User: How does an antibody grip a largely helical surface where charged side chains alternate with greasy ones? The target is a polymerase nucleotidyl transferase domain-containing protein from the Microgenomates group.

Target sequence: MTKQLKQEIDLVVSQLVANYKPEKVILFGSAARGDATEESDLDFLVIKAGVEQLQSHERYYQVSKIISHRVATDVLVYTPQEIKKRLYLEDPFIRQIWEEGMVVYGA

Starting antibody Fv, numbered sequentially along each chain: VH: DVQLQESGPGLVKPSQSLSLTCSVTGYSISRASLWNWIRQFPGNKLEWMGYIVNDSLIYYNPSLKNRVSITRDTSKNQFFLKLNSVTAEDTARYYCTRPGRGKDYWGQGTLVTVSA VL: DIVMTQSQKFMSTSVGDRVSITCKASQNVGDDLAWYQQKPGQSPKLLIYSASKRATGVPDRFTGSGSGTDFTLTINNMKSEDLADYFCQQYYSLTDTFGAGTKLELK

Computed backbone of the complex, before any changes:
Amino acid sequence: MTKQLKQEIDLVVSQLVANYKPEKVILFGSAARGDATEESDLDFLVIKAGVEQLQSHERYYQVSKIISHRVATDVLVYTPQEIKKRLYLEDPFIRQIWEEGMVVYGA
Amino acid sequence: DVQLQESGPGLVKPSQSLSLTCSVTGYSISRASLWNWIRQFPGNKLEWMGYIVNDSLIYYNPSLKNRVSITRDTSKNQFFLKLNSVTAEDTARYYCTRPGRGKDYWGQGTLVTVSA
Amino acid sequence: DIVMTQSQKFMSTSVGDRVSITCKASQNVGDDLAWYQQKPGQSPKLLIYSASKRATGVPDRFTGSGSGTDFTLTINNMKSEDLADYFCQQYYSLTDTFGAGTKLELK
């Protein structure tokens, strides 16, 4: 992971922690695997309690107002219960994130 | 041919800790799943105790909060239950489980008796 | 915690009968409900998940219905091997909870 990419990740995480207060943030995709280039997107899974009533695009809109970034950044927001349900149902995308992702905030 | 099997002491003295092992064959516990502990009391009542997905995602029943811990050792393909400060009310058959869409796996269960 | 109530602890039945076992949740759990069968000396066996979907290998005489707070397991053409304890379980919340069970007995 390059120093520039690490700094971008730390910036996004600090903004989320300060202004959104998620339960957990996981970096996934090419950056988490170590395959990232300067052209690669940053992919974050954000676990946030209490947003069940919001659709995915509404959750993303809340986050997009909080973060600033110099690299293309995708954010997925799920509640803890939604993560549990997807793991119960063996959702391959969610399973891959938990198998290969890097927890960058929360325990 | 996935199999789960519980093991550990069948008798534990009050105030001590109960420690159990779930040994998994035919499936890697490194695969992200809900790896659970569930117990069944005399009288058949079932209580979910907690799950581990990986070292970063563990959730416990709040009723057991400061007494329970669940850990794993992926090199041995095992996960573990520790329950501290046991009393006679912790006497139960302890199961390890893995739920899934359309197919659950349960161990045979191991009876743990808490008695002086 | 979400309390799961099975109001009948015992039900008397005969081979060939249609049997309905009920389960009520203390709050809305959507369709995140499972039914388990347990025979003496055995571990619980999953029958129904997602309120109405049969688990692998479960005969079609077992049907699940309901959503939200009121759920029913129906056994059509009851067989002697169906004599067992039956438990409902919600997995909507992070804390799974079970009903107290309903035992089917012969008349």

Reply: It has to pair charges while covering the nonpolar patches between them. All structures and binding effects here are computed, not measured. At the start, the heavy chain covers the target's Leu87, Tyr88 and Trp98 and forms salt bridges with its Glu90 and Glu99. Light-chain aspartates pair with target Lys84 and Lys85.

User: What does heavy G100I + R101F do in CDR-H3?

Reply: It is predicted to weaken binding greatly. Heavy Gly100 only grazes target Tyr88 and Glu90, while heavy Arg101 rests against Leu89 and hydrogen-bonds to Tyr88, backbone to backbone. The mutant cannot be placed reliably, so neither mutation can be singled out, and both are dropped.

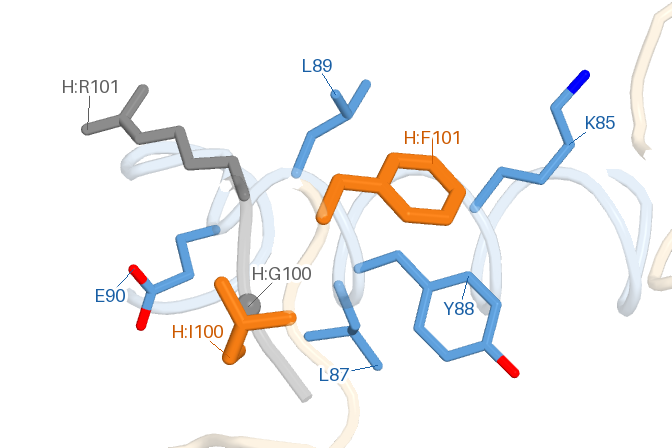
Heavy G100I + R101F near target Tyr88, Leu89 and Glu90, with old side chains gray, new ones orange and target residues blue. The close-ups each come from a single predicted structure, whose polar contacts are dashed; some don't hold up in repeat predictions, and the text doesn't count them.

User: And heavy S30A, in CDR-H1?

Reply: Predicted binding is essentially unchanged. Serine and alanine both just brush target Glu99, so the hydroxyl seems dispensable. The starting design stays.

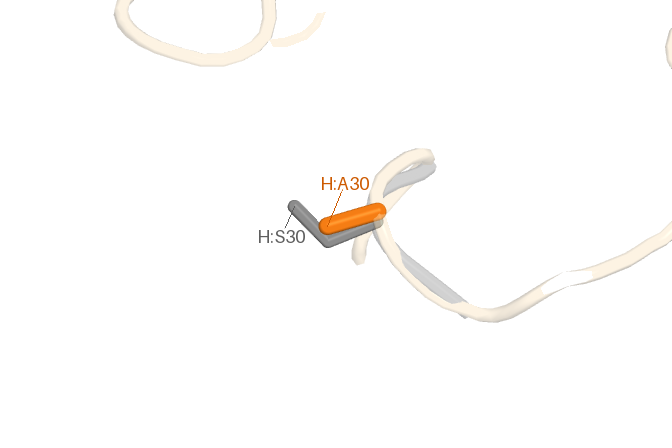
Heavy S30A, with no target residue close enough to be drawn.

User: What about reversing a charge with heavy R101E?

Reply: This is predicted to strengthen binding. Glutamate keeps the backbone hydrogen bond to target Tyr88 and the contact with Leu89, so the contacts do not explain the gain. A negative charge may suit a helix bearing Lys84 and Lys85, though acidic Glu90 is also nearby. This becomes the best design so far, on which the next step builds.

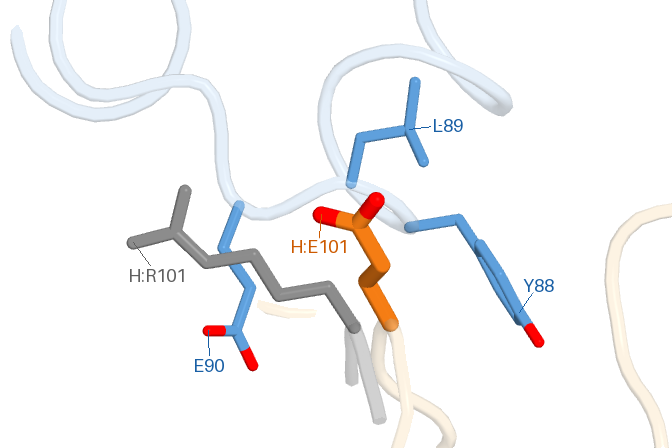
Heavy R101E beside target Tyr88, Leu89 and Glu90.

User: How does heavy Y27K + light Y92R fare?

Reply: The pair is predicted to weaken binding sharply and is discarded. Heavy Tyr27 hydrogen-bonds to target Arg95, whereas lysine finds no stable partner, perhaps repelled by that arginine. Heavy Ser33 picks up a hydrogen bond to Arg95, but heavy Arg31 stops packing against Glu99. Light position 92 skims target Gln81 either way. The contacts point toward the heavy mutation without isolating it.

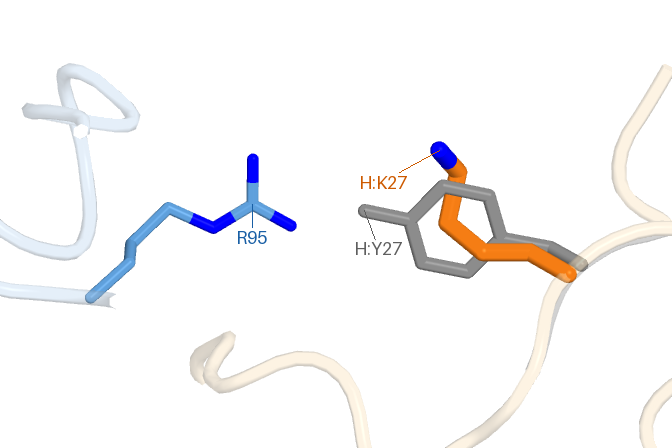
Heavy Y27K next to target Arg95.

User: What if CDR-H1 takes a proline, heavy A32P?

Reply: A large weakening of binding is predicted. Heavy Ala32 nestles against target Arg95 and Glu99, hydrogen-bonding to both through its backbone. Proline adds contact with Trp98 but loses the bond to Glu99, plausibly because it has no backbone NH to donate. Heavy Arg31 also loses its packing against Glu99. Alanine stays.

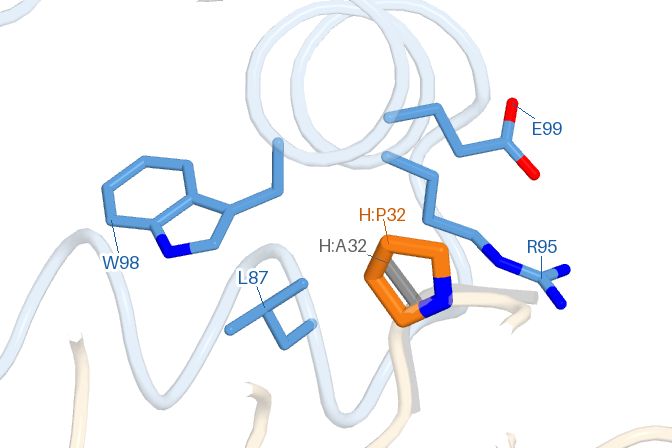
Heavy A32P among target Leu87, Arg95, Trp98 and Glu99.

User: What comes of heavy N54T + P99T?

Reply: Together they are predicted to strengthen binding, and both are carried forward. In CDR-H2, Asn54 hydrogen-bonds to the backbone of target Trp98; threonine instead lies against that residue, offering a methyl group to a nonpolar neighbor. In CDR-H3, Thr99 touches target Tyr88 as proline does, perhaps with more backbone freedom. Either could supply the gain.

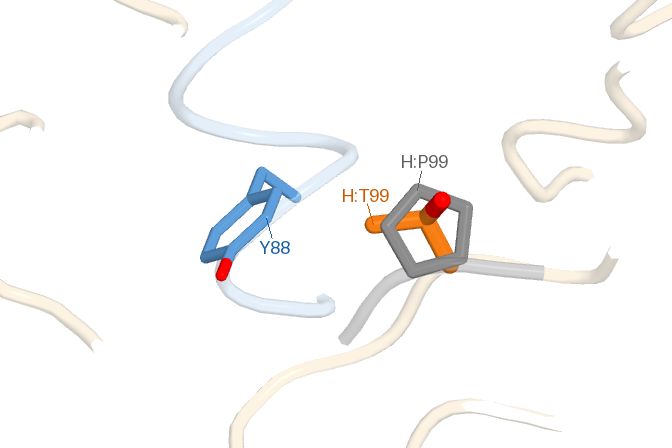
Heavy P99T against target Tyr88.

User: Does heavy Y51I matter?

Reply: Hardly, for predicted binding. Isoleucine leans on target Lys84 as tyrosine does, so the ring seems unnecessary. Light Asp31 loses its salt bridge to Lys85 and light Ser93 its backbone bond to Lys84, at no evident net cost. The mutation is not kept.

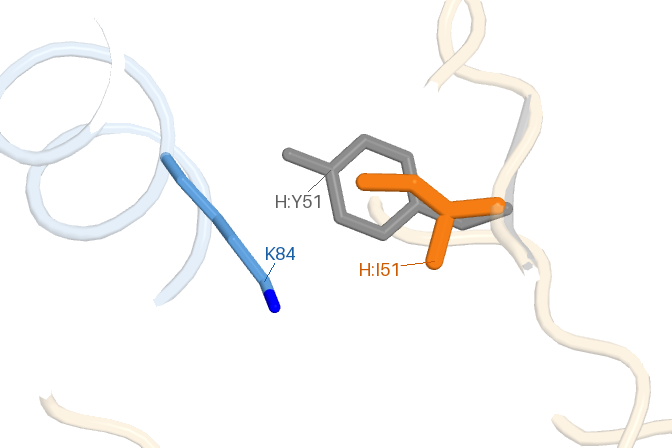
Heavy Y51I beside target Lys84.

User: And heavy R31Y + light Y91I?

Reply: That combination is predicted to weaken binding and is set aside. Heavy Arg31 sits near the like-charged target Arg95, but packs against Glu99 and forms a salt bridge with it. Tyrosine scarcely reaches either. Light Ile91 still contacts target Tyr88, though without an aromatic ring. The lost salt bridge is a plausible cause, but either mutation may contribute.

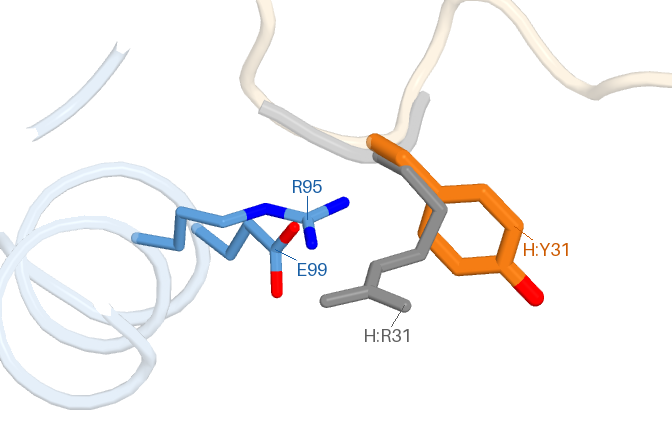
Heavy R31Y near target Arg95 and Glu99.

User: Heavy V53L adds a single carbon. What happens?

Reply: It is predicted to weaken binding severely. Heavy Val53 in CDR-H2 sits against target Leu87, and with leucine no trustworthy binding arrangement emerges. The spot may need valine's compact, beta-branched shape, so valine remains.

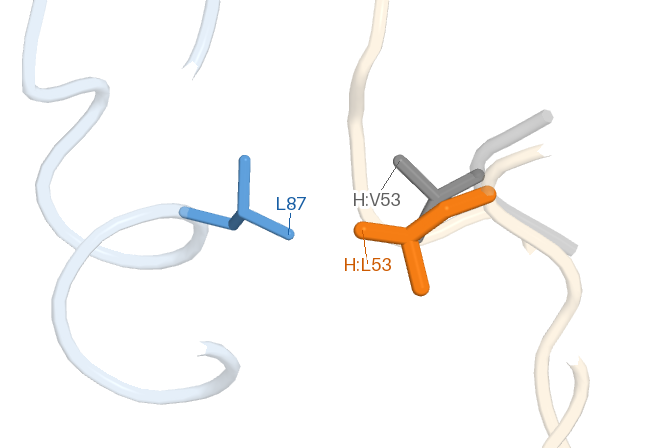
Heavy V53L facing target Leu87.

User: What about heavy L57V + E101P?

Reply: This step is predicted to weaken binding substantially and is rejected. Heavy Val57 still meets target Trp98, as leucine does. Heavy Pro101 touches Leu89 and now Glu90, but the backbone hydrogen bond to Tyr88 disappears. Proline's missing NH and rigid ring could explain that, although the shorter side chain at 57 may also cost something.

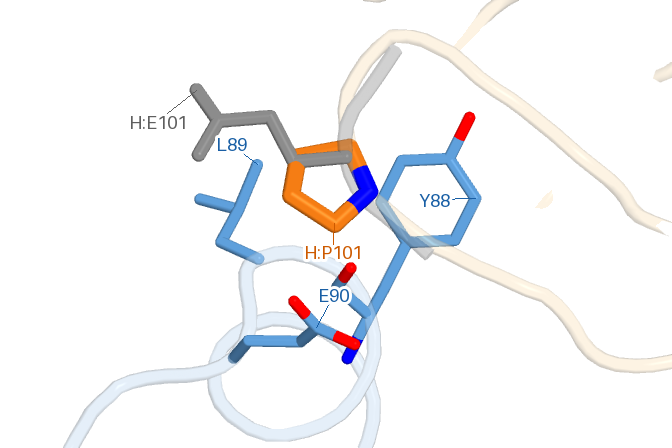
Heavy E101P beside target Tyr88, Leu89 and Glu90.

User: How about heavy A32D + light D96E?

Reply: These are predicted to weaken binding greatly, so neither is kept. The mutant has no dependable modelled position on the target. Aspartate might clash with target Glu99 where heavy Ala32 fits closely, or the longer glutamate might upset light Asp96's salt bridge to Lys84. The two possibilities cannot be separated.

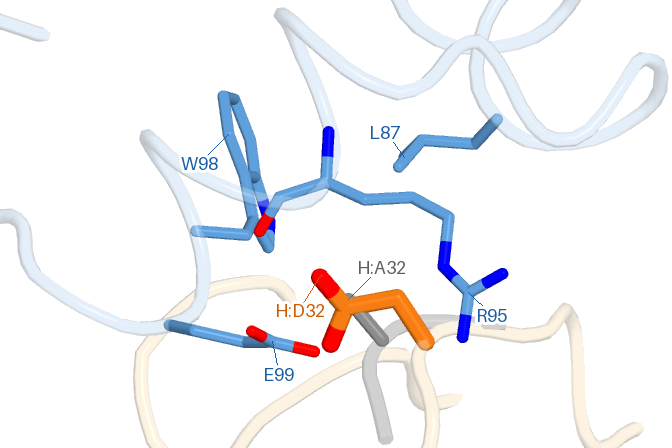
Heavy A32D among target Leu87, Arg95, Trp98 and Glu99.

User: What does heavy Y59H + G100V do?

Reply: It is predicted to strengthen binding, giving a new best design so far. Heavy Val100 presses against target Glu90, which glycine only grazes, while heavy position 59 gives up a faint contact with Pro80. Heavy Glu101 now packs against target Tyr88, light Tyr91 hydrogen-bonds to it, and heavy Leu34 gains contact with Lys84. At target Lys85, light Asp31 loses its salt bridge and light Asp32 its packing. Valine may settle CDR-H3 around Tyr88, but the credit belongs to the pair.

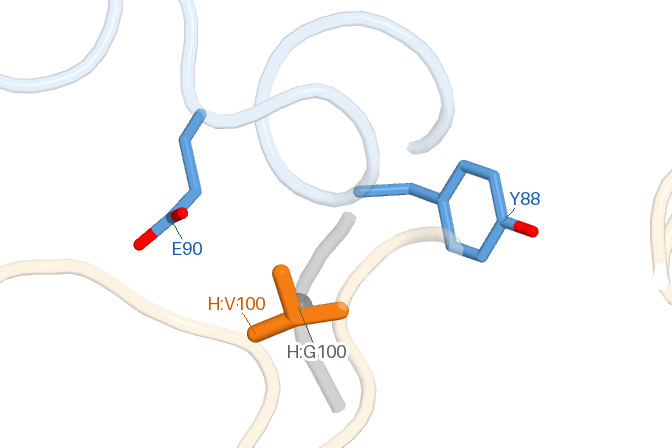
Heavy G100V near target Tyr88 and Glu90.

User: And heavy V100I?

Reply: Predicted binding holds steady, and valine is retained. Isoleucine meets target Glu90 in the same way. Its tolerance here casts suspicion on Phe101 in the first step, although the surrounding sequence now differs.

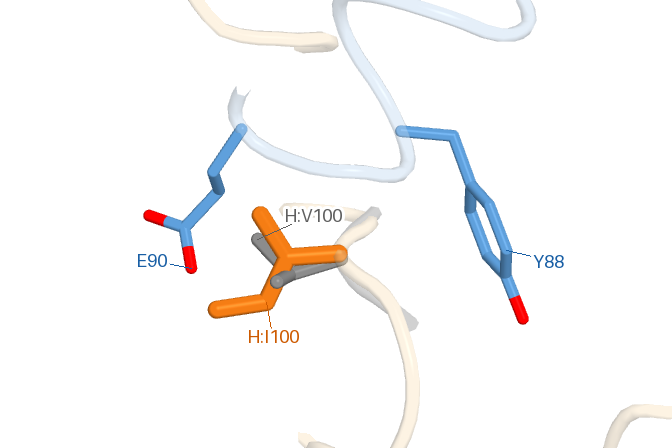
Heavy V100I near target Tyr88 and Glu90.

User: What happens with heavy V53L + T54L?

Reply: The double mutation is predicted to weaken binding markedly and is dropped. The leucines keep the contacts with target Leu87 and Trp98 respectively, and heavy Leu57 now reaches Lys24, so no lost contact explains it. Since V53L is also unfavorable alone, a poor fit at 53 is the likeliest reading; Leu54's share is unknown.

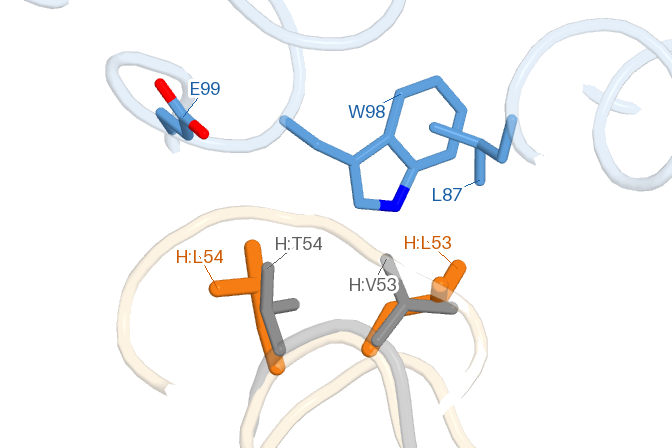
Heavy V53L + T54L beside target Leu87, Trp98 and Glu99.

User: What about light Y92F, in CDR-L3?

Reply: It leaves predicted binding about level and is not adopted. Both rings merely skim target Gln81, so the hydroxyl appears to add little.

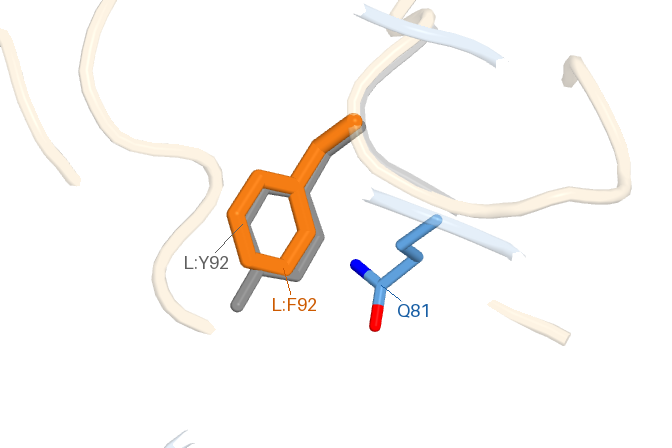
Light Y92F near target Gln81.

User: And light L94W?

Reply: This one is predicted to weaken binding. Light Leu94 fits against target Pro80, Gln81 and Lys84. Tryptophan keeps Pro80 and Gln81 but loses Lys84, perhaps because its broad ring cannot tuck alongside the lysine's hydrocarbon stem. Leucine stays.

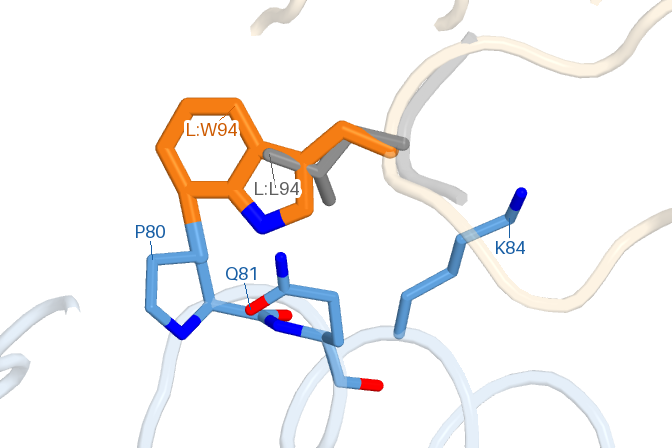
Light L94W beside target Pro80, Gln81 and Lys84.

User: Which design is best overall?

Reply: The one with heavy N54T + Y59H + P99T + G100V + R101E and the original light chain. It is predicted to bind far more strongly than the start, with a confidently modelled interface.

Its sequence: VH: DVQLQESGPGLVKPSQSLSLTCSVTGYSISRASLWNWIRQFPGNKLEWMGYIVTDSLIHYNPSLKNRVSITRDTSKNQFFLKLNSVTAEDTARYYCTRTVEGKDYWGQGTLVTVSA VL: DIVMTQSQKFMSTSVGDRVSITCKASQNVGDDLAWYQQKPGQSPKLLIYSASKRATGVPDRFTGSGSGTDFTLTINNMKSEDLADYFCQQYYSLTDTFGAGTKLELK

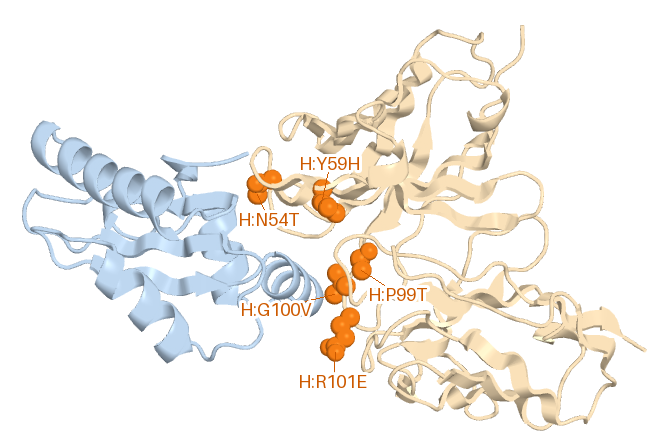
The whole final complex, with the target pale blue, the binder pale orange and side chains that differ from the start as orange spheres.

User: So what does this target want from a binder?

Reply: The predictions favor close nonpolar contact ringed by paired charges. Target Tyr88 is surrounded by heavy Leu34, Thr99 and Glu101 and light Tyr91. Target Leu87 suits compact heavy Val53, and Trp98 takes heavy Thr54 and Leu57. Heavy position 100 accepts valine or isoleucine against Glu90, and light 94 prefers leucine to tryptophan.

Around these, the favored design sets light Asp96 and Asp32 against target Lys84 and Lys85, heavy Arg98 and Lys103 against Glu90, and heavy Arg31 against Glu99. Heavy Tyr27 hydrogen-bonds to Arg95, and heavy Ala32 and Glu101 supply backbone hydrogen bonds.

The predictions argue against proline at heavy 32, leucine at heavy 53 and tryptophan at light 94. Less certainly, since these come only in pairs, they disfavor proline or phenylalanine at heavy 101, lysine at heavy 27, aspartate at heavy 32 and losing heavy Arg31.